Engineer: The site on elongation factor 1-beta is mostly beta strand, where exposed backbone and small hydrophobic side chains lie among polar and charged ones. A binder has to cover that surface without stranding the polar groups away from water. Ours is a nanobody.

Target sequence: MGEVAVQYKIMPDPDIEVNVDDLMNLLQNLDESLGKVHNVEKKPLAFGLMFIELHAVIEDAEGLIDKFEAEMSSIEGVGEIEVLGMGRLL

Starting nanobody: EVQLVESGGGLVQPGGSLRLSCAASGFTFGDYWMSWVRQAPGKGLEWVAVISPNGSYIDYVDSVKGRFTISRDNAKKSLYLQMNSLRAEDTAVYYCARIPFTGGGDDDEEEVRGQGTLVTVSS

Predicted complex (target, then binder):
């Protein structure tokens, strides 16, 4: 079984007032059991709005990517999650 | 147009060191995961090391951990493999490889590899 590198765009939930830096810390410290987060960056979107770009390595097994995404979505203040890219490492 | 050119191979005694280089052109080097793979005489391809675009993730096959170091210089569009404490079993042709990475659901791009550089470890 190989691993998959995934690049995510994560929007703060527009209905929740949240500090983007706090979200970044929560995402950086997710339990590595489902995926290893190795880079988290705050990026400008428009008009002062920010999004989070997150890079993870996830084991390439059935359902693990979906579970990792569900774990991220479970964090209060995390809104839409979009996959920007992915690649099989091994 | 996309090119990867390996260099730095040669003949070295067991316990010796070599530094492999890979010059990249024809693509945005800093956007791609890169790897070193090798092929020993009469054997299949073996993955050796991988590095993320900004260098934040690095991994190795167990047999080279502690002896080999992958690195990159995105400004120079170059990938490196520092090989220390070389053993006869490290004898192989070493290839620099660009790992396919897709952001639009198109994942049919094949791995791009150079022509390779020969490393021979022999007393």
């Amino acid at each position: 079984m190989g691993e998959v590198a995934v690049q995510y765009k994560i929007m703060p939930d527009p209905d929740i007032e949240v500090n983007v830096d706090d979200l970044m810390n929560l995402l950086q410290n997710l339990d590595e059991s489902l995926g290893k987060v190795h880079n988290v960056e705050k990026k400008p979107l428009a008009f002062g709005l920010m999004f989070i770009e997150l890079h993870a390595v996830i084991e390439d097994a059935e359902g693990l990517i979906d579970k990792f995404e569900a774990e991220m979505s479970s964090i209060e203040g995390v809104g839409e999650i979009e996959v920007l890219g992915m690649g099989r490492l091994l | 147009e996309v090119q990867l050119v390996e260099s730095g191979g040669g003949l070295v005694q067991p316990g010796g060191s070599l530094r492999l280089s890979c010059a990249a052109s024809g693509f945005t080097f800093g956007d791609y995961w890169m790897s070193w793979v090798r092929q020993a005489p009469g054997k299949g391809l073996e993955w050796v090391a991988v590095i993320s675009p900004n260098g934040s993730y690095i991994d190795y096959v167990d047999s080279v951990k502690g002896r080999f170091t992958i690195s990159r210089d995105n400004a120079k569009k170059s990938l490196y493999l520092q090989m220390n404490s070389l053993r006869a079993e490290d004898t192989a042709v070493y290839y620099c490889a660009r790992i396919p990475f897709t952001g639009g659901g198109d994942d049919d791009e094949e791995e791009v590899r150079g022509q390779g550089t020969l490393v021979t470890v022999s007393s």

Analyst: Every structure and binding effect here comes from computation, with no measurement behind it. Numbering is sequential along each chain, not by an antibody scheme. Each mutant is compared with the parent, the best design so far.

Engineer: What does Y57R do in the binder's CDR2?

Analyst: Y57 hydrogen-bonds to target E3 and lies against K36, H38 and V57. With arginine, predicted binding is far weaker, and no reliable complex emerges. Arginine could in principle pair with E3, but it probably misses the ring's packing and may be repelled by K36.

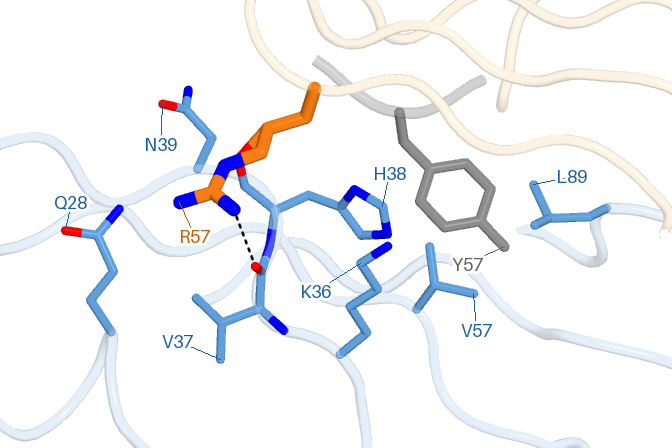
Y57R near target K36, H38 and V57, with the old side chain gray, the new one orange and target residues blue. Each close-up shows one of several predicted models, with close polar atoms joined by dashes; the description keeps to bonds found in a majority of the models.

Engineer: And G104P, in CDR3?

Analyst: G104 has no consistent contact with the target. The substitution is expected to enhance affinity, so this mutant becomes the parent. Proline rests against target V83, and its ring may also restrict a flexible loop, lowering the cost of ordering it.

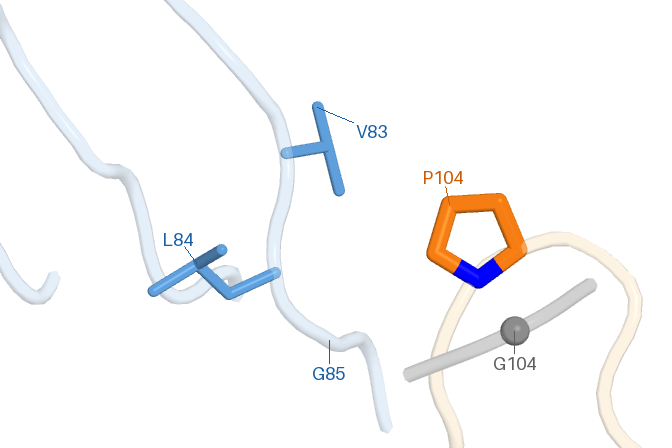
G104P beside target V83, L84 and G85.

Engineer: What about F101H in the same loop?

Analyst: F101 covers target A5, Q7, G85, M86 and G87. The mutant is far inferior by the score and cannot be placed with confidence. Alanine and glycines offer a shallow surface, which a smaller, more polar ring probably covers poorly.

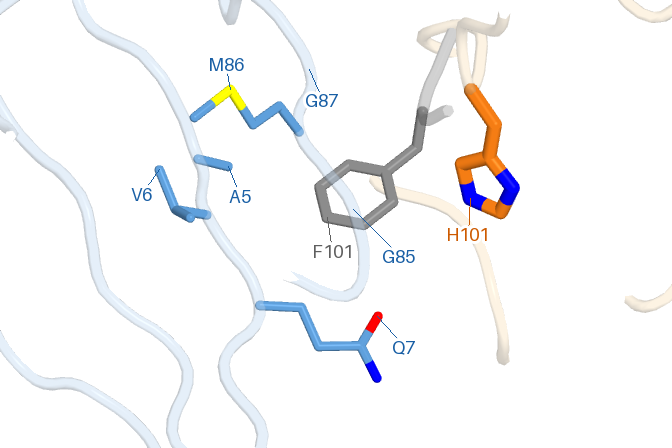
F101H with target A5, Q7 and G85 to G87.

Engineer: And F101W?

Analyst: This replaces the same phenylalanine over the same patch. Predicted binding is stronger, and the parent now carries F101W+G104P. Tryptophan keeps those contacts, while binder P104 gains one with target L84. The broader ring plausibly covers more of the backbone that the glycines leave exposed.

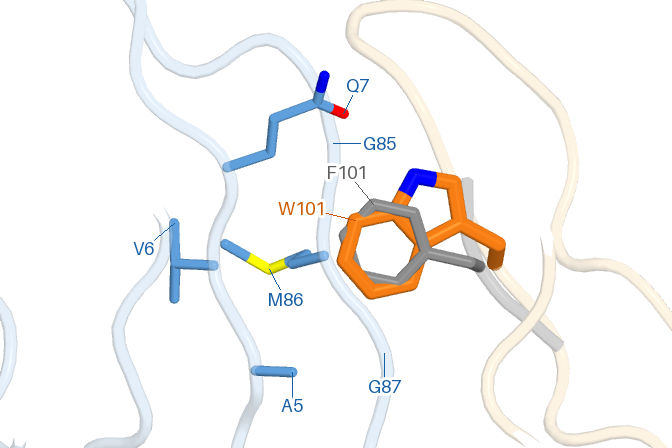
F101W against target A5, Q7 and G85 to G87.

Engineer: How does V50M fare in CDR2?

Analyst: V50 only grazes target L89. Methionine is expected to reduce affinity greatly. It reaches target A5 and L89, but the nanobody shifts. Binder V37, W47 and Y57 gain contacts with target L90, L89 and N39 respectively, while binder W33 loses A5, H38 and V57. The longer chain seems to displace packing worth more than it adds.

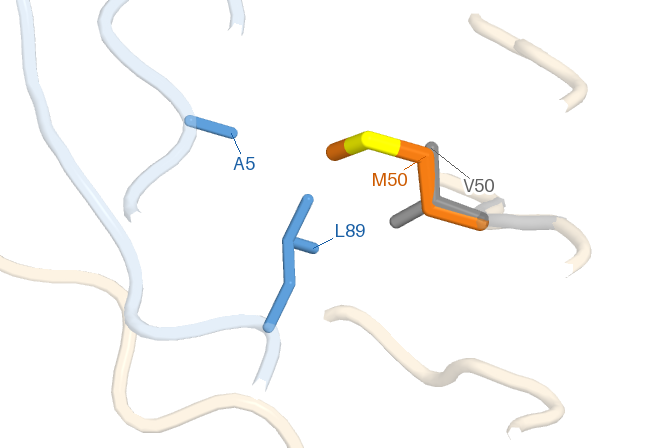
V50M with target A5 and L89.

Engineer: What happens with W101L?

Analyst: W101 spans target A5, Q7 and G85 to G87. Predicted binding is much weaker with leucine, and the binder has no dependable placement. Hydrophobicity alone appears insufficient, perhaps because a branched chain cannot lie flat as a ring does.

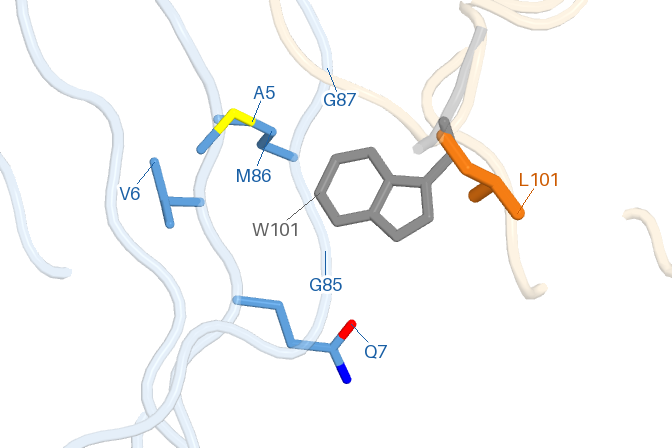
W101L near target A5, Q7 and M86.

Engineer: And W101V?

Analyst: The same tryptophan contacts are at stake. This mutant is far inferior by the score, with no trustworthy complex. Valine is shorter than leucine and probably cannot bridge the two target strands.

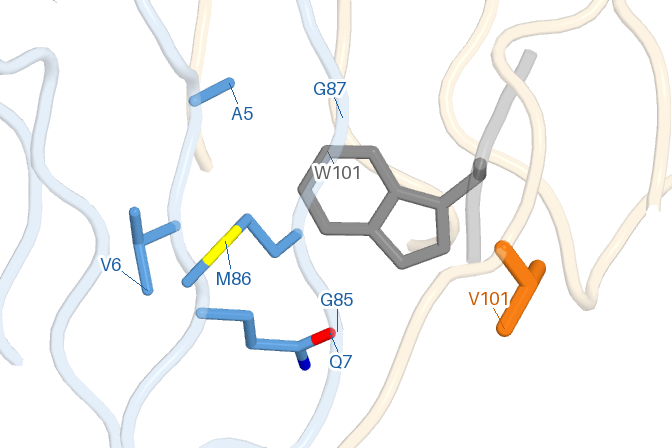
W101V near target A5, G85 and G87.

Engineer: What does G103A do in CDR3?

Analyst: G103 brushes target L84 and G85. Predicted binding is essentially unchanged, so the parent keeps glycine. Alanine makes the same faint contacts, suggesting that there is room for a methyl group but little for it to bury.

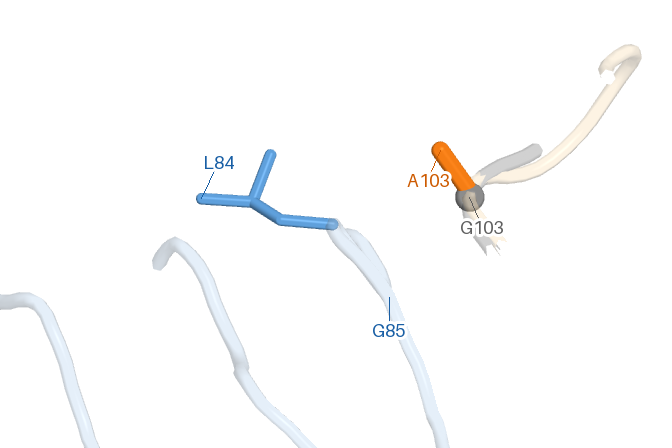
G103A beside target L84 and G85.

Engineer: Back in CDR2, what about Y57S?

Analyst: The tyrosine bonds to target E3 and leans on K36, H38 and V57. Serine is expected to reduce affinity sharply, and no convincing pose is found. It retains a hydroxyl, but presumably lacks both the reach to E3 and the ring's packing surface.

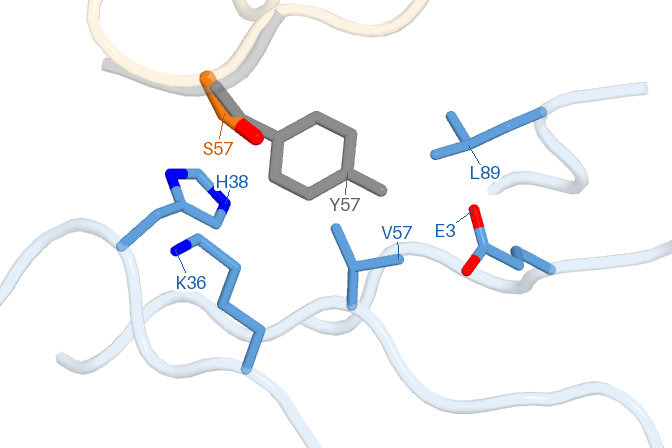
Y57S with target E3, K36, H38 and V57.

Engineer: How about W101T?

Analyst: W101 lies across target A5, Q7 and the G85 to G87 stretch. With threonine, predicted binding is far weaker and the docking is uncertain. A small, polar, branched residue likely leaves most of that patch uncovered.

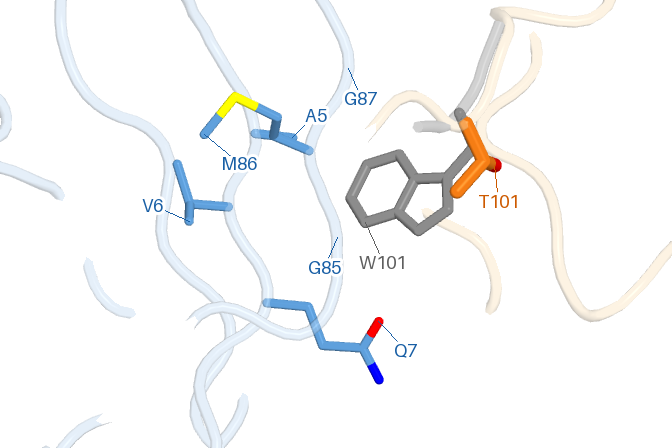
W101T with target A5, Q7 and M86.

Engineer: And D59W, in CDR2?

Analyst: D59 sits close to target E3, another negative charge. The mutant is far inferior by the score. Tryptophan meets target A5, H38, H55 and V57 in a shifted pose, where binder W47 gains a hydrogen bond to E3 and contacts with V57 and L89. Binder W33 loses A5, H38 and V57, as with V50M. The new ring apparently competes for W33's place, outweighing any relief of repulsion.

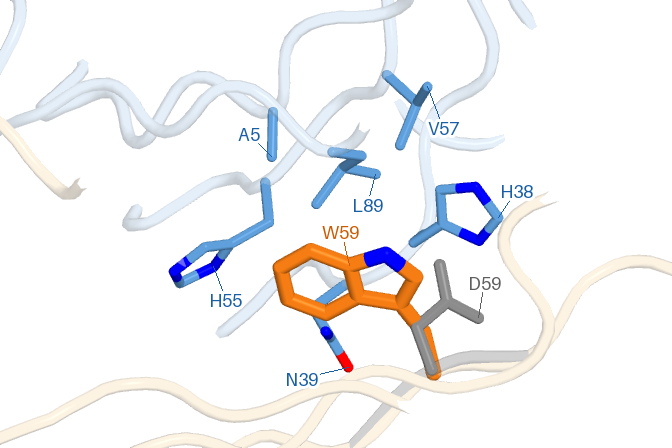
D59W among target A5, H38, H55 and V57.

Engineer: What does T102V change in CDR3?

Analyst: T102 forms a backbone-to-backbone hydrogen bond with target M86. The mutant is about level by the score and is not carried forward. Valine keeps that bond, which needs no side-chain hydroxyl, and this probably explains the tolerance.

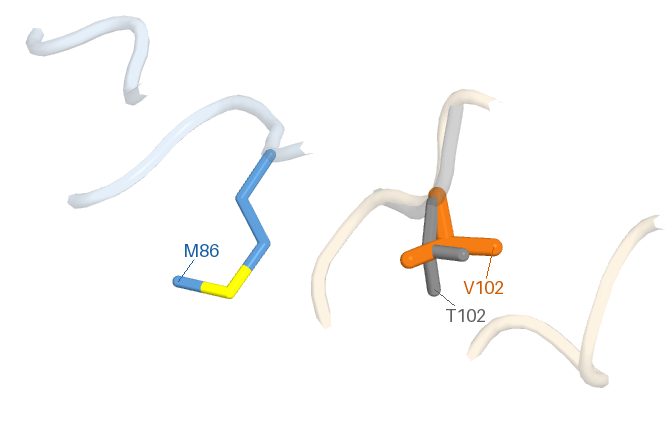
T102V beside target M86.

Engineer: What about Y57K?

Analyst: Y57 has its hydrogen bond to target E3 and its ring against K36, H38 and V57. Predicted binding is much weaker with lysine, without a settled pose. Taken with arginine and serine, this suggests that neither a positive charge nor a hydroxyl replaces the aromatic ring.

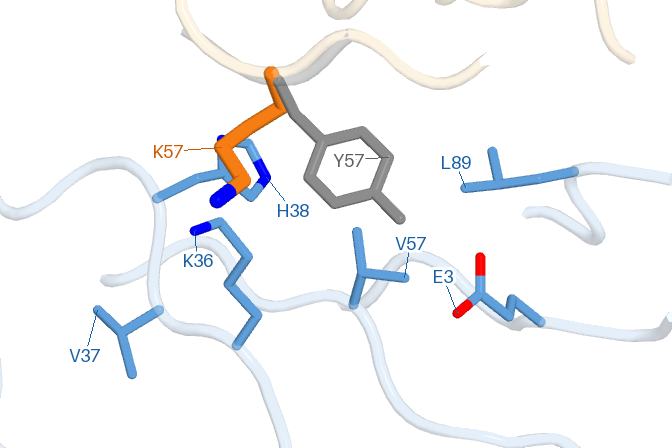
Y57K near target E3, K36, H38 and V57.

Engineer: And W101S?

Analyst: The tryptophan covers target A5, Q7 and G85 to G87. Serine is expected to reduce affinity greatly, and the binder cannot be reliably positioned. Losing nearly the whole side chain probably removes an anchor.

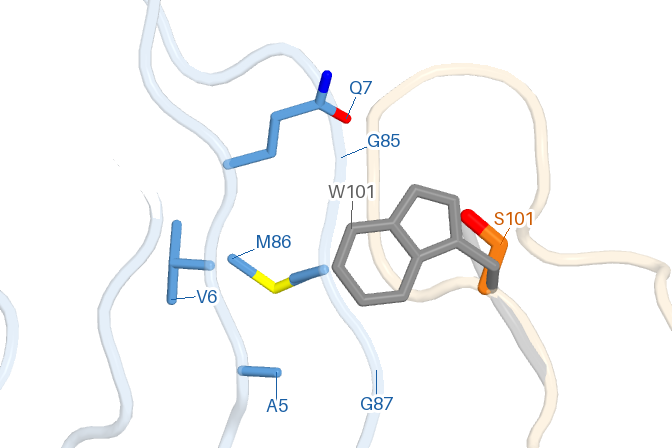
W101S with target A5, Q7 and G85 to G87.

Engineer: How does P104M compare?

Analyst: In the parent, P104 rests on target L84. The mutant is inferior by the score, so proline stays. Methionine finds no lasting contact despite its length, which fits the idea that proline helps by shaping the loop.

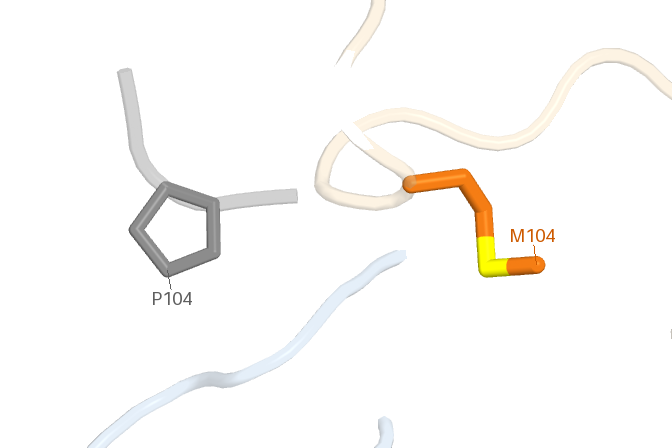
P104M, with no target residue near enough to be drawn.

Engineer: What about I99Y, earlier in CDR3?

Analyst: I99 sits against target L89. Predicted binding is far weaker with tyrosine, and no credible complex results. The long, rigid ring may not fit a space that suits isoleucine, though there is no dependable pose to confirm it.

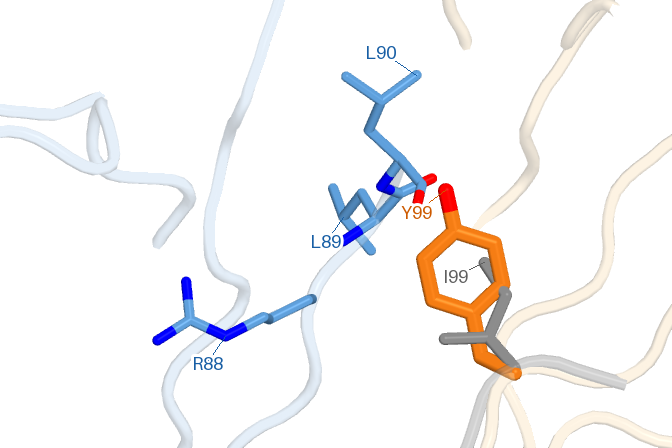
I99Y near target R88, L89 and L90.

Engineer: And S52N, in CDR2?

Analyst: S52 makes only light contact with target H38. The substitution is expected to reduce affinity. Asparagine packs against H38 and hydrogen-bonds to it, but binder S56 loses a hydrogen bond to that histidine. The new bond seems to replace an existing one on poorer terms.

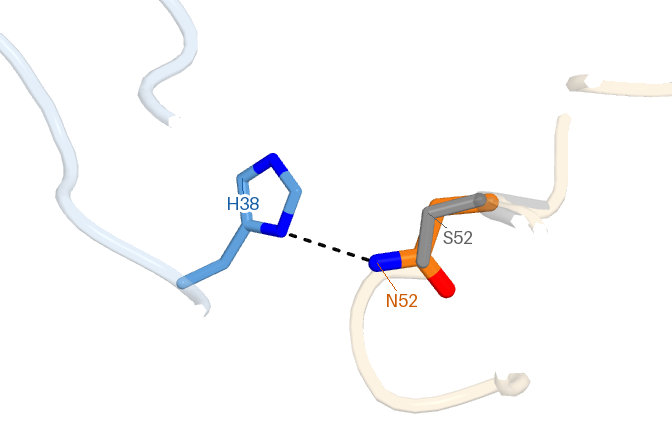
S52N beside target H38.

Engineer: What does G103R do?

Analyst: G103 lightly touches target L84 and G85. The mutant is superior by the score and becomes the parent. Arginine only skims target Q7, L84 and G85, and binder W101 loses its packing with Q7, so the contacts do not explain the gain.

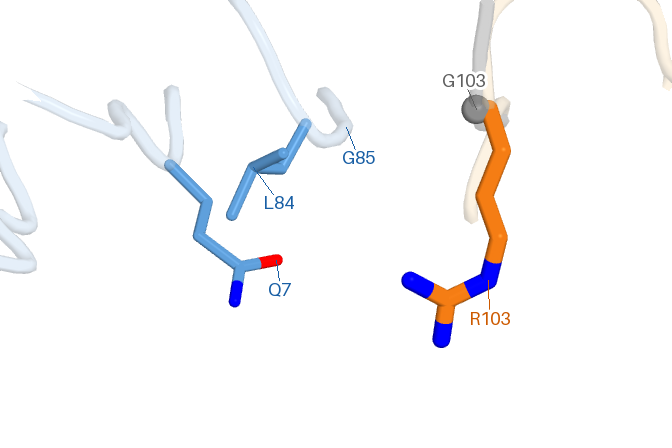
G103R with target Q7, L84 and G85.

Engineer: And W101S on this parent?

Analyst: Here W101 covers target A5, G85, M86 and G87. Predicted binding is again far weaker, with no reliable placement. Binder R103 does not appear to compensate for the missing ring.

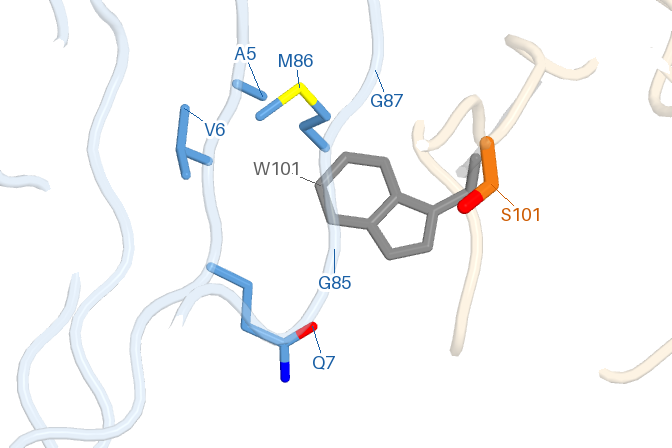
W101S near target A5, G85, M86 and G87.

Engineer: Which design is best overall?

Analyst: It is F101W+G103R+G104P. Its predicted binding is far stronger than that of the starting nanobody, and its interface is modelled with confidence.

Final sequence: EVQLVESGGGLVQPGGSLRLSCAASGFTFGDYWMSWVRQAPGKGLEWVAVISPNGSYIDYVDSVKGRFTISRDNAKKSLYLQMNSLRAEDTAVYYCARIPWTRPGDDDEEEVRGQGTLVTVSS

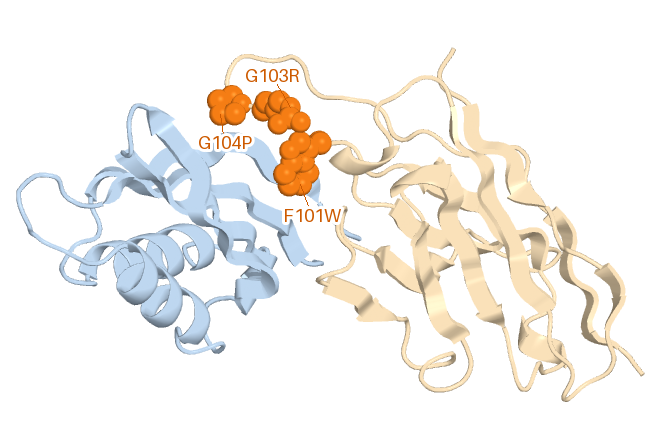
The whole final complex, with the target pale blue, the binder pale orange and the side chains of F101W+G103R+G104P as orange spheres.

Engineer: So what does this target want from a binder?

Analyst: The predictions favor aromatic rings laid across its strands. Binder position 101 needs a broad, mostly nonpolar ring over target A5 and G85 to G87, with tryptophan ahead of phenylalanine. Position 57 favors tyrosine, which combines packing on target K36, H38 and V57 with a hydrogen bond to E3. W33 in CDR1 seems best left on target A5, H38 and V57, although it is never substituted directly.

Around those rings, binder I99 and framework W47 meet target L89 and L90 respectively, and binder S56 hydrogen-bonds to target H38. Position 102 pairs with target M86 through its backbone and accepts threonine or valine. Proline is favored at 104, and arginine at 103 for reasons that remain unclear.

The predictions argue against histidine, aliphatic or small polar residues at 101, basic residues or serine at 57, and tyrosine at 99. They also disfavor the larger side chains tried at 50, 52 and 59, each of which gains contacts while a neighbor loses its own.